The target is a fimbrial outer membrane usher protein from the Klebsiella/Raoultella group, possibly a single domain of it.

Target sequence: MQNNVTIMARQANSQPLPFAASIFDPSGKEIGVVGQGSMMFISDASVQHATVKWSGGQCTVELGKAKSKERVCR

Starting nanobody (VHH), numbered sequentially along the chain: EVQLVESGGGLVQPGGSLRLSCAASGYTVGVFMQGWYRQAPGKGREFVAAILRSGSTLYADSVKGRFTISRDNSKNTVYLQMNSLRAEDTAVYYCAAFSRVDHVEPYWGQGTQVTVSS

Structure prediction before any mutation:
Amino acid sequence: MQNNVTIMARQANSQPLPFAASIFDPSGKEIGVVGQGSMMFISDASVQHATVKWSGGQCTVELGKAKSKERVCR
Amino acid sequence: EVQLVESGGGLVQPGGSLRLSCAASGYTVGVFMQGWYRQAPGKGREFVAAILRSGSTLYADSVKGRFTISRDNSKNTVYLQMNSLRAEDTAVYYCAAFSRVDHVEPYWGQGTQVTVSS
Repeated sequence: MQNNVTIMARQANSQPLPFAASIFDPSGKEIGVVGQGSMMFISDASVQHATVKWSGGQCTVELGKAKSKERVCR
Repeated sequence: EVQLVESGGGLVQPGGSLRLSCAASGYTVGVFMQGWYRQAPGKGREFVAAILRSGSTLYADSVKGRFTISRDNSKNTVYLQMNSLRAEDTAVYYCAAFSRVDHVEPYWGQGTQVTVSS
């Protein structure tokens, strides 16, 4: 069951997610990448949280079943 | 040293097809997530497609159903099959390889030009 999704998220300081950052599920498995416009392209939306990682840090986005289009990565 | 070399670009008519190749060296293609990004004239680079280490694939909405990413471990190469091409697909296409947690930025190729014109 493929649950590919595109999610807009920004960091807690309102800065966009870094372009081409990698996205991981809670177990550390890669599930996606950040594209243009702070958009997350994710292969498995069934996970509750996703961690975005880049050279300057990381943050976590809640993916639950909320219908929100924009989320905060903290 | 990791190197990515794209090929297969060219001039094609709308509705046509091209297959891009990304030959990798310095690592085995199944070890990293790999993807394709593109940059149209005067625009920023945008996501096109990715293949995860698991083999799962991701696509931008603008290319779903028309483009297919795949990999061939025996040739250490990642492919992008592009069908039903449109003028808006005109761009330089870049291959990328992503380390999991210990890489600060993706490895990028030099790009291959795709031009779709009538």

All structures and binding effects here are model predictions, and experiments might show otherwise.

## Trial 1: L52A + S56F

Both replacements fall in the binder's CDR2, where L52 rests against target I31 and S56 only grazes target Q2 and S43. Computed binding goes down sharply. The variant has no reliable bound pose, so its contacts cannot be read. Lost nonpolar surface at 52 or added bulk at 56 could be responsible, and the starting design remains the current lead.

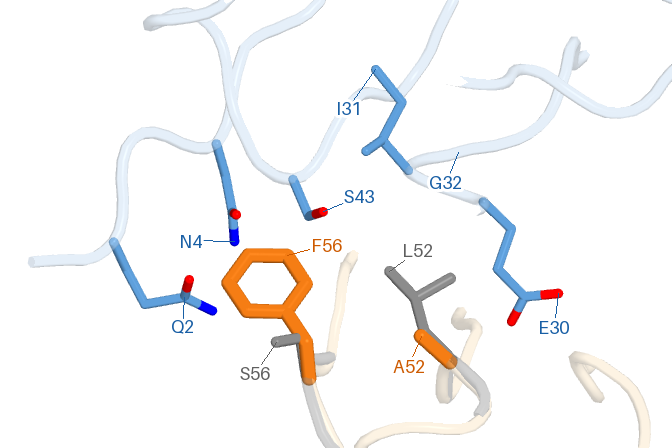
L52A + S56F laid onto the starting design's pose near target Q2, I31 and S43, with old side chains in gray, new ones in orange and target residues in blue. The close-ups each come from a single predicted structure, whose polar contacts are dashed; the discussion ignores those that don't recur across predictions.

## Trial 2: F98Y + P106T

In CDR3, F98 lies against target A20 and V33, and P106 also meets A20. Computed binding is essentially unchanged, and neither replacement is kept. Y98 preserves the ring's contacts, while T106 only brushes A20. Binder L52 gains contact with target E30, but binder Y37 and R100 lose hydrogen bonds to the target backbone. The site appears to tolerate this pair without profiting from it.

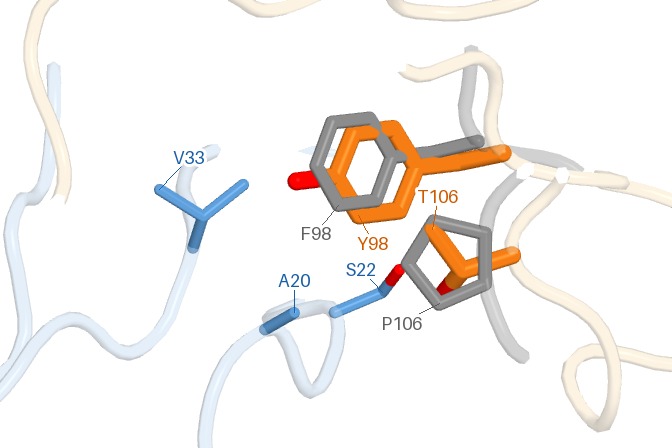
F98Y + P106T beside target A20, S22 and V33.

## Trial 3: L52I + P106A

The binder's L52 touches target I31, and its P106 touches target A20. With both replaced, the nanobody is predicted to bind more weakly, so the current lead stands. I52 reaches target E30 as well as I31, but A106 has no lasting contact. Binder Y37 loses its hydrogen bond to the target V34 backbone, and the bond to target N4 shifts from binder T57 to Y59. Earlier branching at 52 may reposition CDR2, or the smaller residue at 106 may leave A20 less well covered.

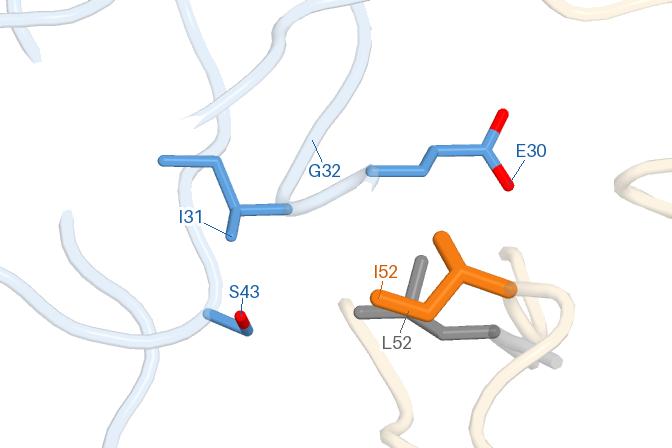
L52I with target E30, I31, G32 and S43.

## Trial 4: V101L + V104F

Of these CDR3 valines, V101 makes no persistent contact with the target, and V104 touches target S55. The variant is predicted to bind better and becomes the current lead, carrying both replacements forward.

L101 still stays clear of the target, whereas F104 settles against target F24, K53 and W54. Aromatic rings and the hydrocarbon stem of a lysine suit a phenyl group, which reaches farther than valine. Binder R100 also gains a salt bridge to target E30, E105 a hydrogen bond to target S55, and Y37 a contact with target A20. The new ring is the likelier cause, though the replacements are not tested separately.

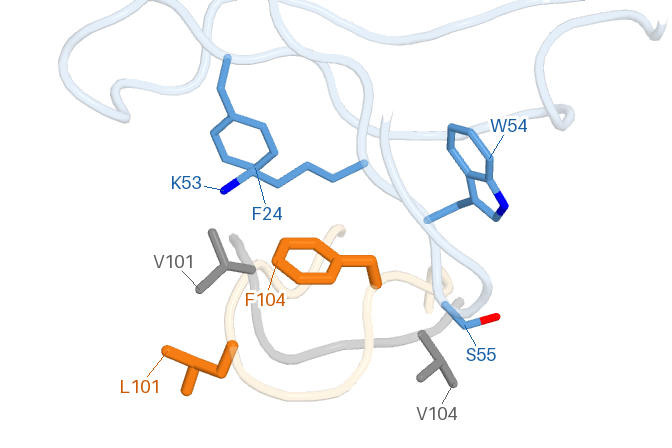
V101L + V104F near target F24, K53, W54 and S55.

## Trial 5: L58F + F98S

L58 in CDR2 nestles among target N4, F41, I42 and S43, while F98 in CDR3 covers nonpolar surface at target V33. The pair is predicted to bind far worse and is dropped. No dependable pose emerges. A rigid ring may fit poorly at 58, and serine gives up most of the nonpolar surface at 98, but this trial cannot divide the effect between them.

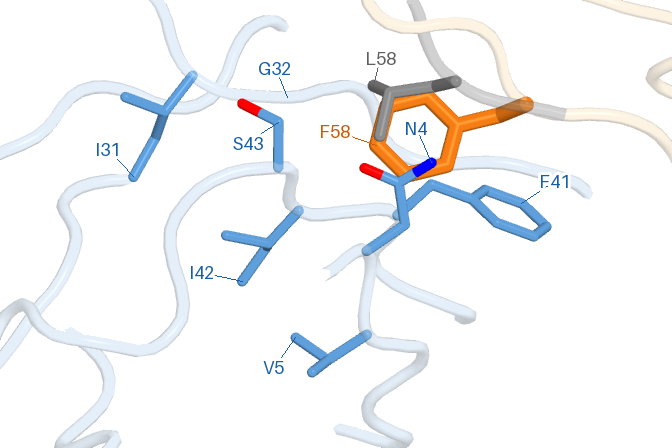
L58F among target N4, F41, I42 and S43.

## Trial 6: M33G

The CDR1 residue M33 leans on target G32 and V33. When its side chain is removed, computed binding goes up, and M33G joins the current lead. The G33 backbone hydrogen-bonds to target E30, and binder L52 now meets target E30 and G32, although binder R100 gives up its salt bridge to E30. Methionine may have acted as a spacer, with glycine letting the binder sit closer to this target strand. A side chain that makes contacts is not necessarily helping.

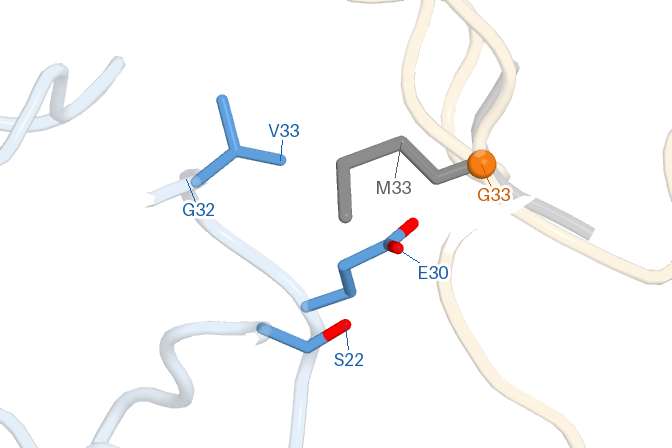
M33G near target S22, E30, G32 and V33.

## Trial 7: S99T + F104R

In CDR3 of the current lead, S99 hydrogen-bonds to target S22, and F104 lies against target F24, K53 and W54. This variant is predicted to bind more weakly and is not retained. T99 only skims target S22 and F24, and R104 leaves the aromatic patch, with just a faint touch on target S55. A positive charge is plausibly a poor substitute for a ring beside target K53, but the lost hydrogen bond at 99 may also count.

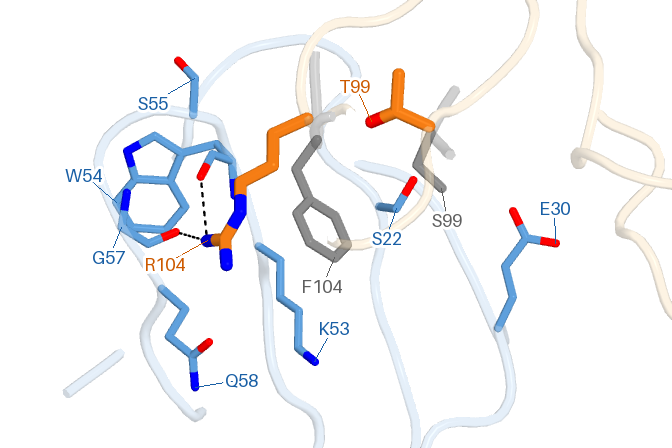
S99T + F104R with target S22, K53, W54 and S55.

## Trial 8: F98T

At this stage the ring of binder F98 contacts target V33. With threonine in its place, computed binding falls steeply, and the current lead keeps F98. T98 makes only glancing contact with target A20, S22, E30 and V33. In the binder framework, Y37 loses both its contact with target A20 and its hydrogen bond to V34, and E46 parts from target Q36. In this design, the ring may help hold the neighboring framework against the target.

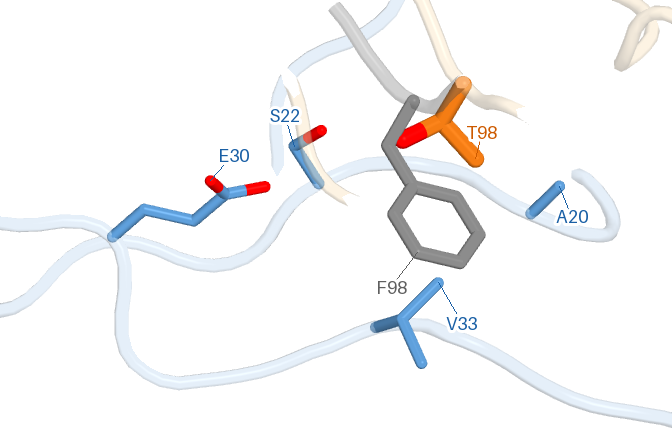
F98T among target A20, S22, E30 and V33.

## Trial 9: S56D

S56 in CDR2 makes only light contact with target Q2 and S43. The aspartate variant is predicted to bind more tightly and takes over as the current lead. D56 sits firmly against both residues and forms a hydrogen bond with S43. A carboxylate reaches farther than a serine hydroxyl and readily accepts hydrogen bonds, which probably explains its fit to these polar target loops.

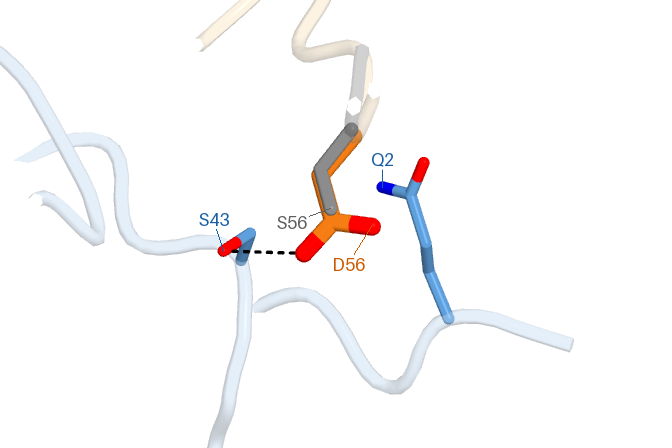
S56D beside target Q2 and S43.

## Trial 10: F98T

The same replacement of binder F98, which still rests on target V33, is now made with D56 present. This time computed binding hardly moves, and F98 is retained. T98 just brushes target S22 and E30, and binder Y37 again loses its bond to target V34, but binder R53 gains a salt bridge to target E30. That bridge and the D56 contacts may compensate for the missing ring. The contrast with trial 8 suggests that the value of F98 depends on the rest of the interface.

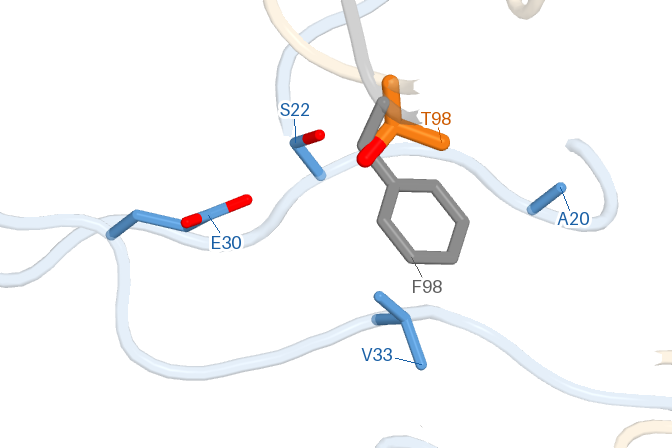
F98T in the D56 design, with target A20, S22, E30 and V33.

## Trial 11: E105T

E105 in CDR3 touches target S55 and hydrogen-bonds to it. The variant is predicted to bind about as well as the current lead, which stays in place. The shorter T105 scarcely reaches S55, and binder G33 loses its bond to target E30. Neither bond seems essential here, perhaps because water can satisfy the same polar groups.

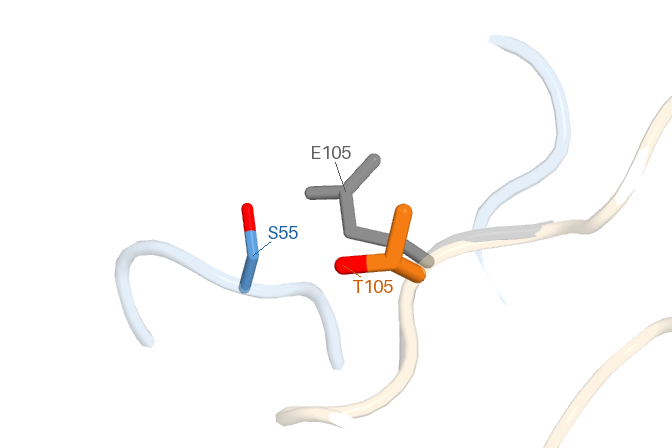
E105T next to target S55.

## Trial 12: L58F

Binder L58, seated among target N4, F41, I42 and S43, is now replaced on its own. The result is a large drop in computed binding, and leucine stays. F58 touches the same residues, but hydrogen bonds from binder T57 to target Q2 and from G33 to target E30 disappear, while binder S99 gains one to E30. The larger, flat ring probably displaces its neighbors. Such a misfit could also account for trial 5.

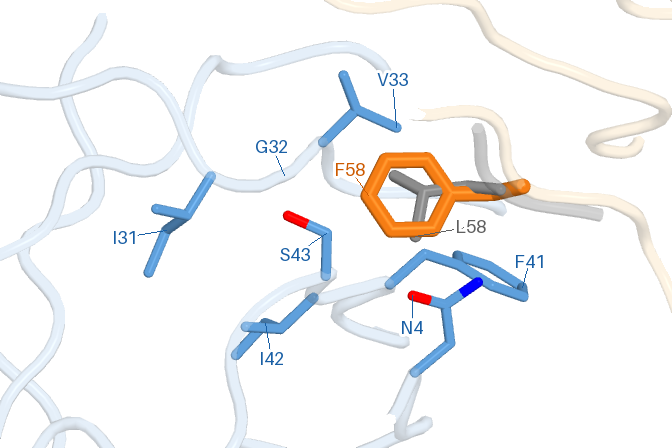
L58F with target N4, I31, F41, I42 and S43.

## Trial 13: L52Y

In the current lead, binder L52 spans target E30, I31 and G32. Tyrosine here is predicted to bind much more weakly and is discarded. Y52 keeps those contacts and adds a hydrogen bond to the G32 backbone, yet binder R53 loses its hold on target E30 and D56 its bond to target S43. The ring appears to push the rest of CDR2 out of position, at a cost the new bond does not repay.

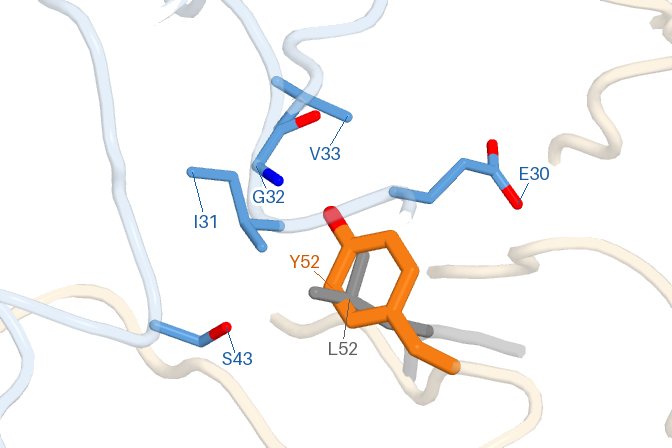
L52Y against target E30, I31 and G32.

## Trial 14: Y59R

Y59, at the end of CDR2, has only marginal contact with target F41. Computed binding goes down with arginine, leaving the current lead as it is. R59 has no stable partner on the target, and hydrogen bonds from binder D56 to target S43 and from T57 to target Q2 are lost. Direct contacts at 59 explain little, so the tyrosine may instead support the shape of CDR2.

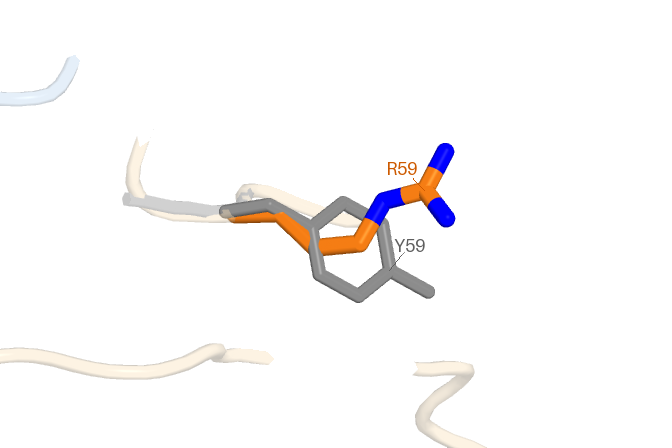
Y59R, with no target residue close enough to be drawn.

## Trial 15: A50M

The small A50 at the start of CDR2 only just reaches target V33. The methionine variant is predicted to bind far worse, so alanine remains. M50 does press against V33, and binder F98 regains target A20. However, binder Y37 loses A20, L52 loses target G32, and D56 no longer bonds to target S43. As suspected at binder position 33, a long side chain facing this strand may prop the surfaces apart.

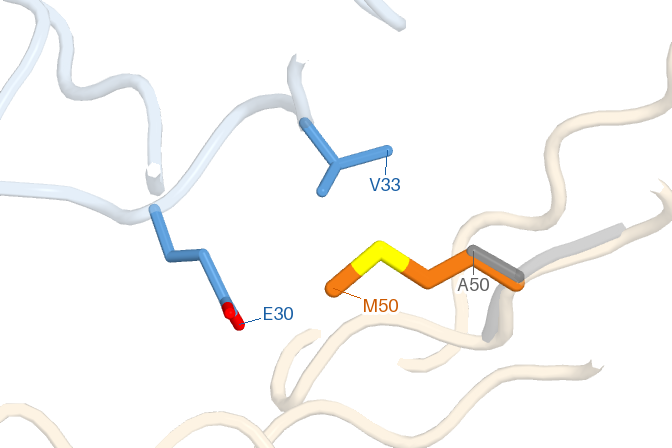
A50M near target E30 and V33.

## Trial 16: R53H

R53 in CDR2 lies against target E30 and hydrogen-bonds to it through its own backbone. Computed binding holds steady with histidine, and the replacement is not adopted. H53 keeps the backbone bond while losing the other contact. The main chain therefore seems to matter more here than arginine's length or charge.

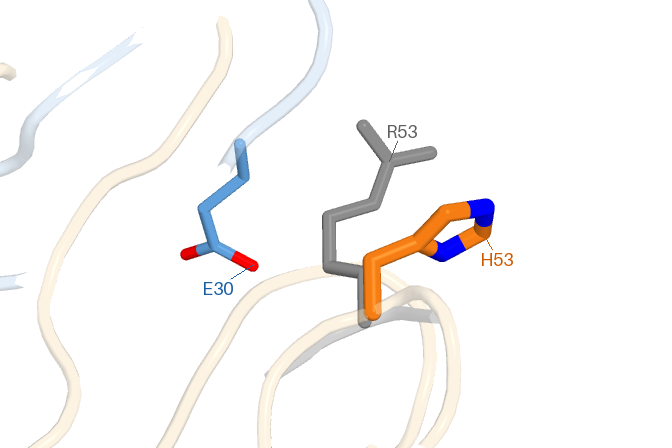
R53H beside target E30.

## The final design and the target's preferences

The best design overall is the lead from trial 9, combining M33G + S56D + V101L + V104F. It has a confidently modelled interface and is predicted to bind far better than the starting nanobody.

Final sequence: EVQLVESGGGLVQPGGSLRLSCAASGYTVGVFGQGWYRQAPGKGREFVAAILRSGDTLYADSVKGRFTISRDNSKNTVYLQMNSLRAEDTAVYYCAAFSRLDHFEPYWGQGTQVTVSS

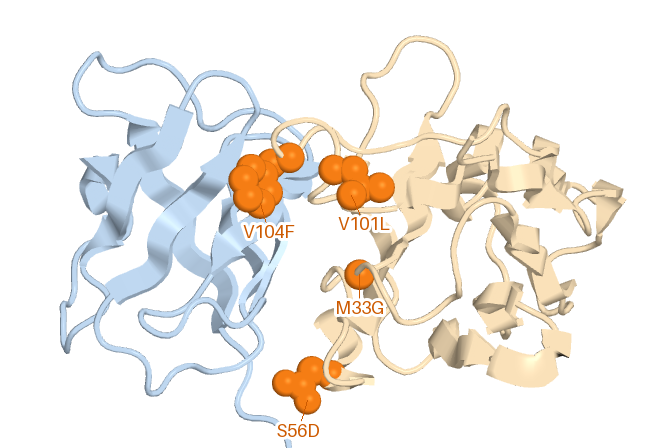
The whole final complex, with the target in pale blue, the binder in pale orange and side chains that differ from the start as orange spheres.

The predictions favor a close fit along the target's E30 to Q36 stretch, with glycine at binder position 33, alanine at 50 and leucine at 52. On one side, they favor leucine at 58 against target F41 and I42, and the short hydrogen-bond acceptor D56 beside target Q2 and S43, with Y59 retained. On the other, they point to an aromatic ring at 104 against target F24, K53 and W54, although that evidence comes from paired replacements.

Binder framework residues Y37, R45, E46, F47 and W108 carry further contacts with target F19, A20, V33, V34, Q36 and F41, but their preferences are untested. Phenylalanine is the safer choice at binder position 98, while 53 and 105 each tolerate the alternative tried. Above all, the predictions argue against extra bulk at binder positions 50, 52 and 58, where larger side chains keep or add local contacts but disturb the hydrogen bonds around them.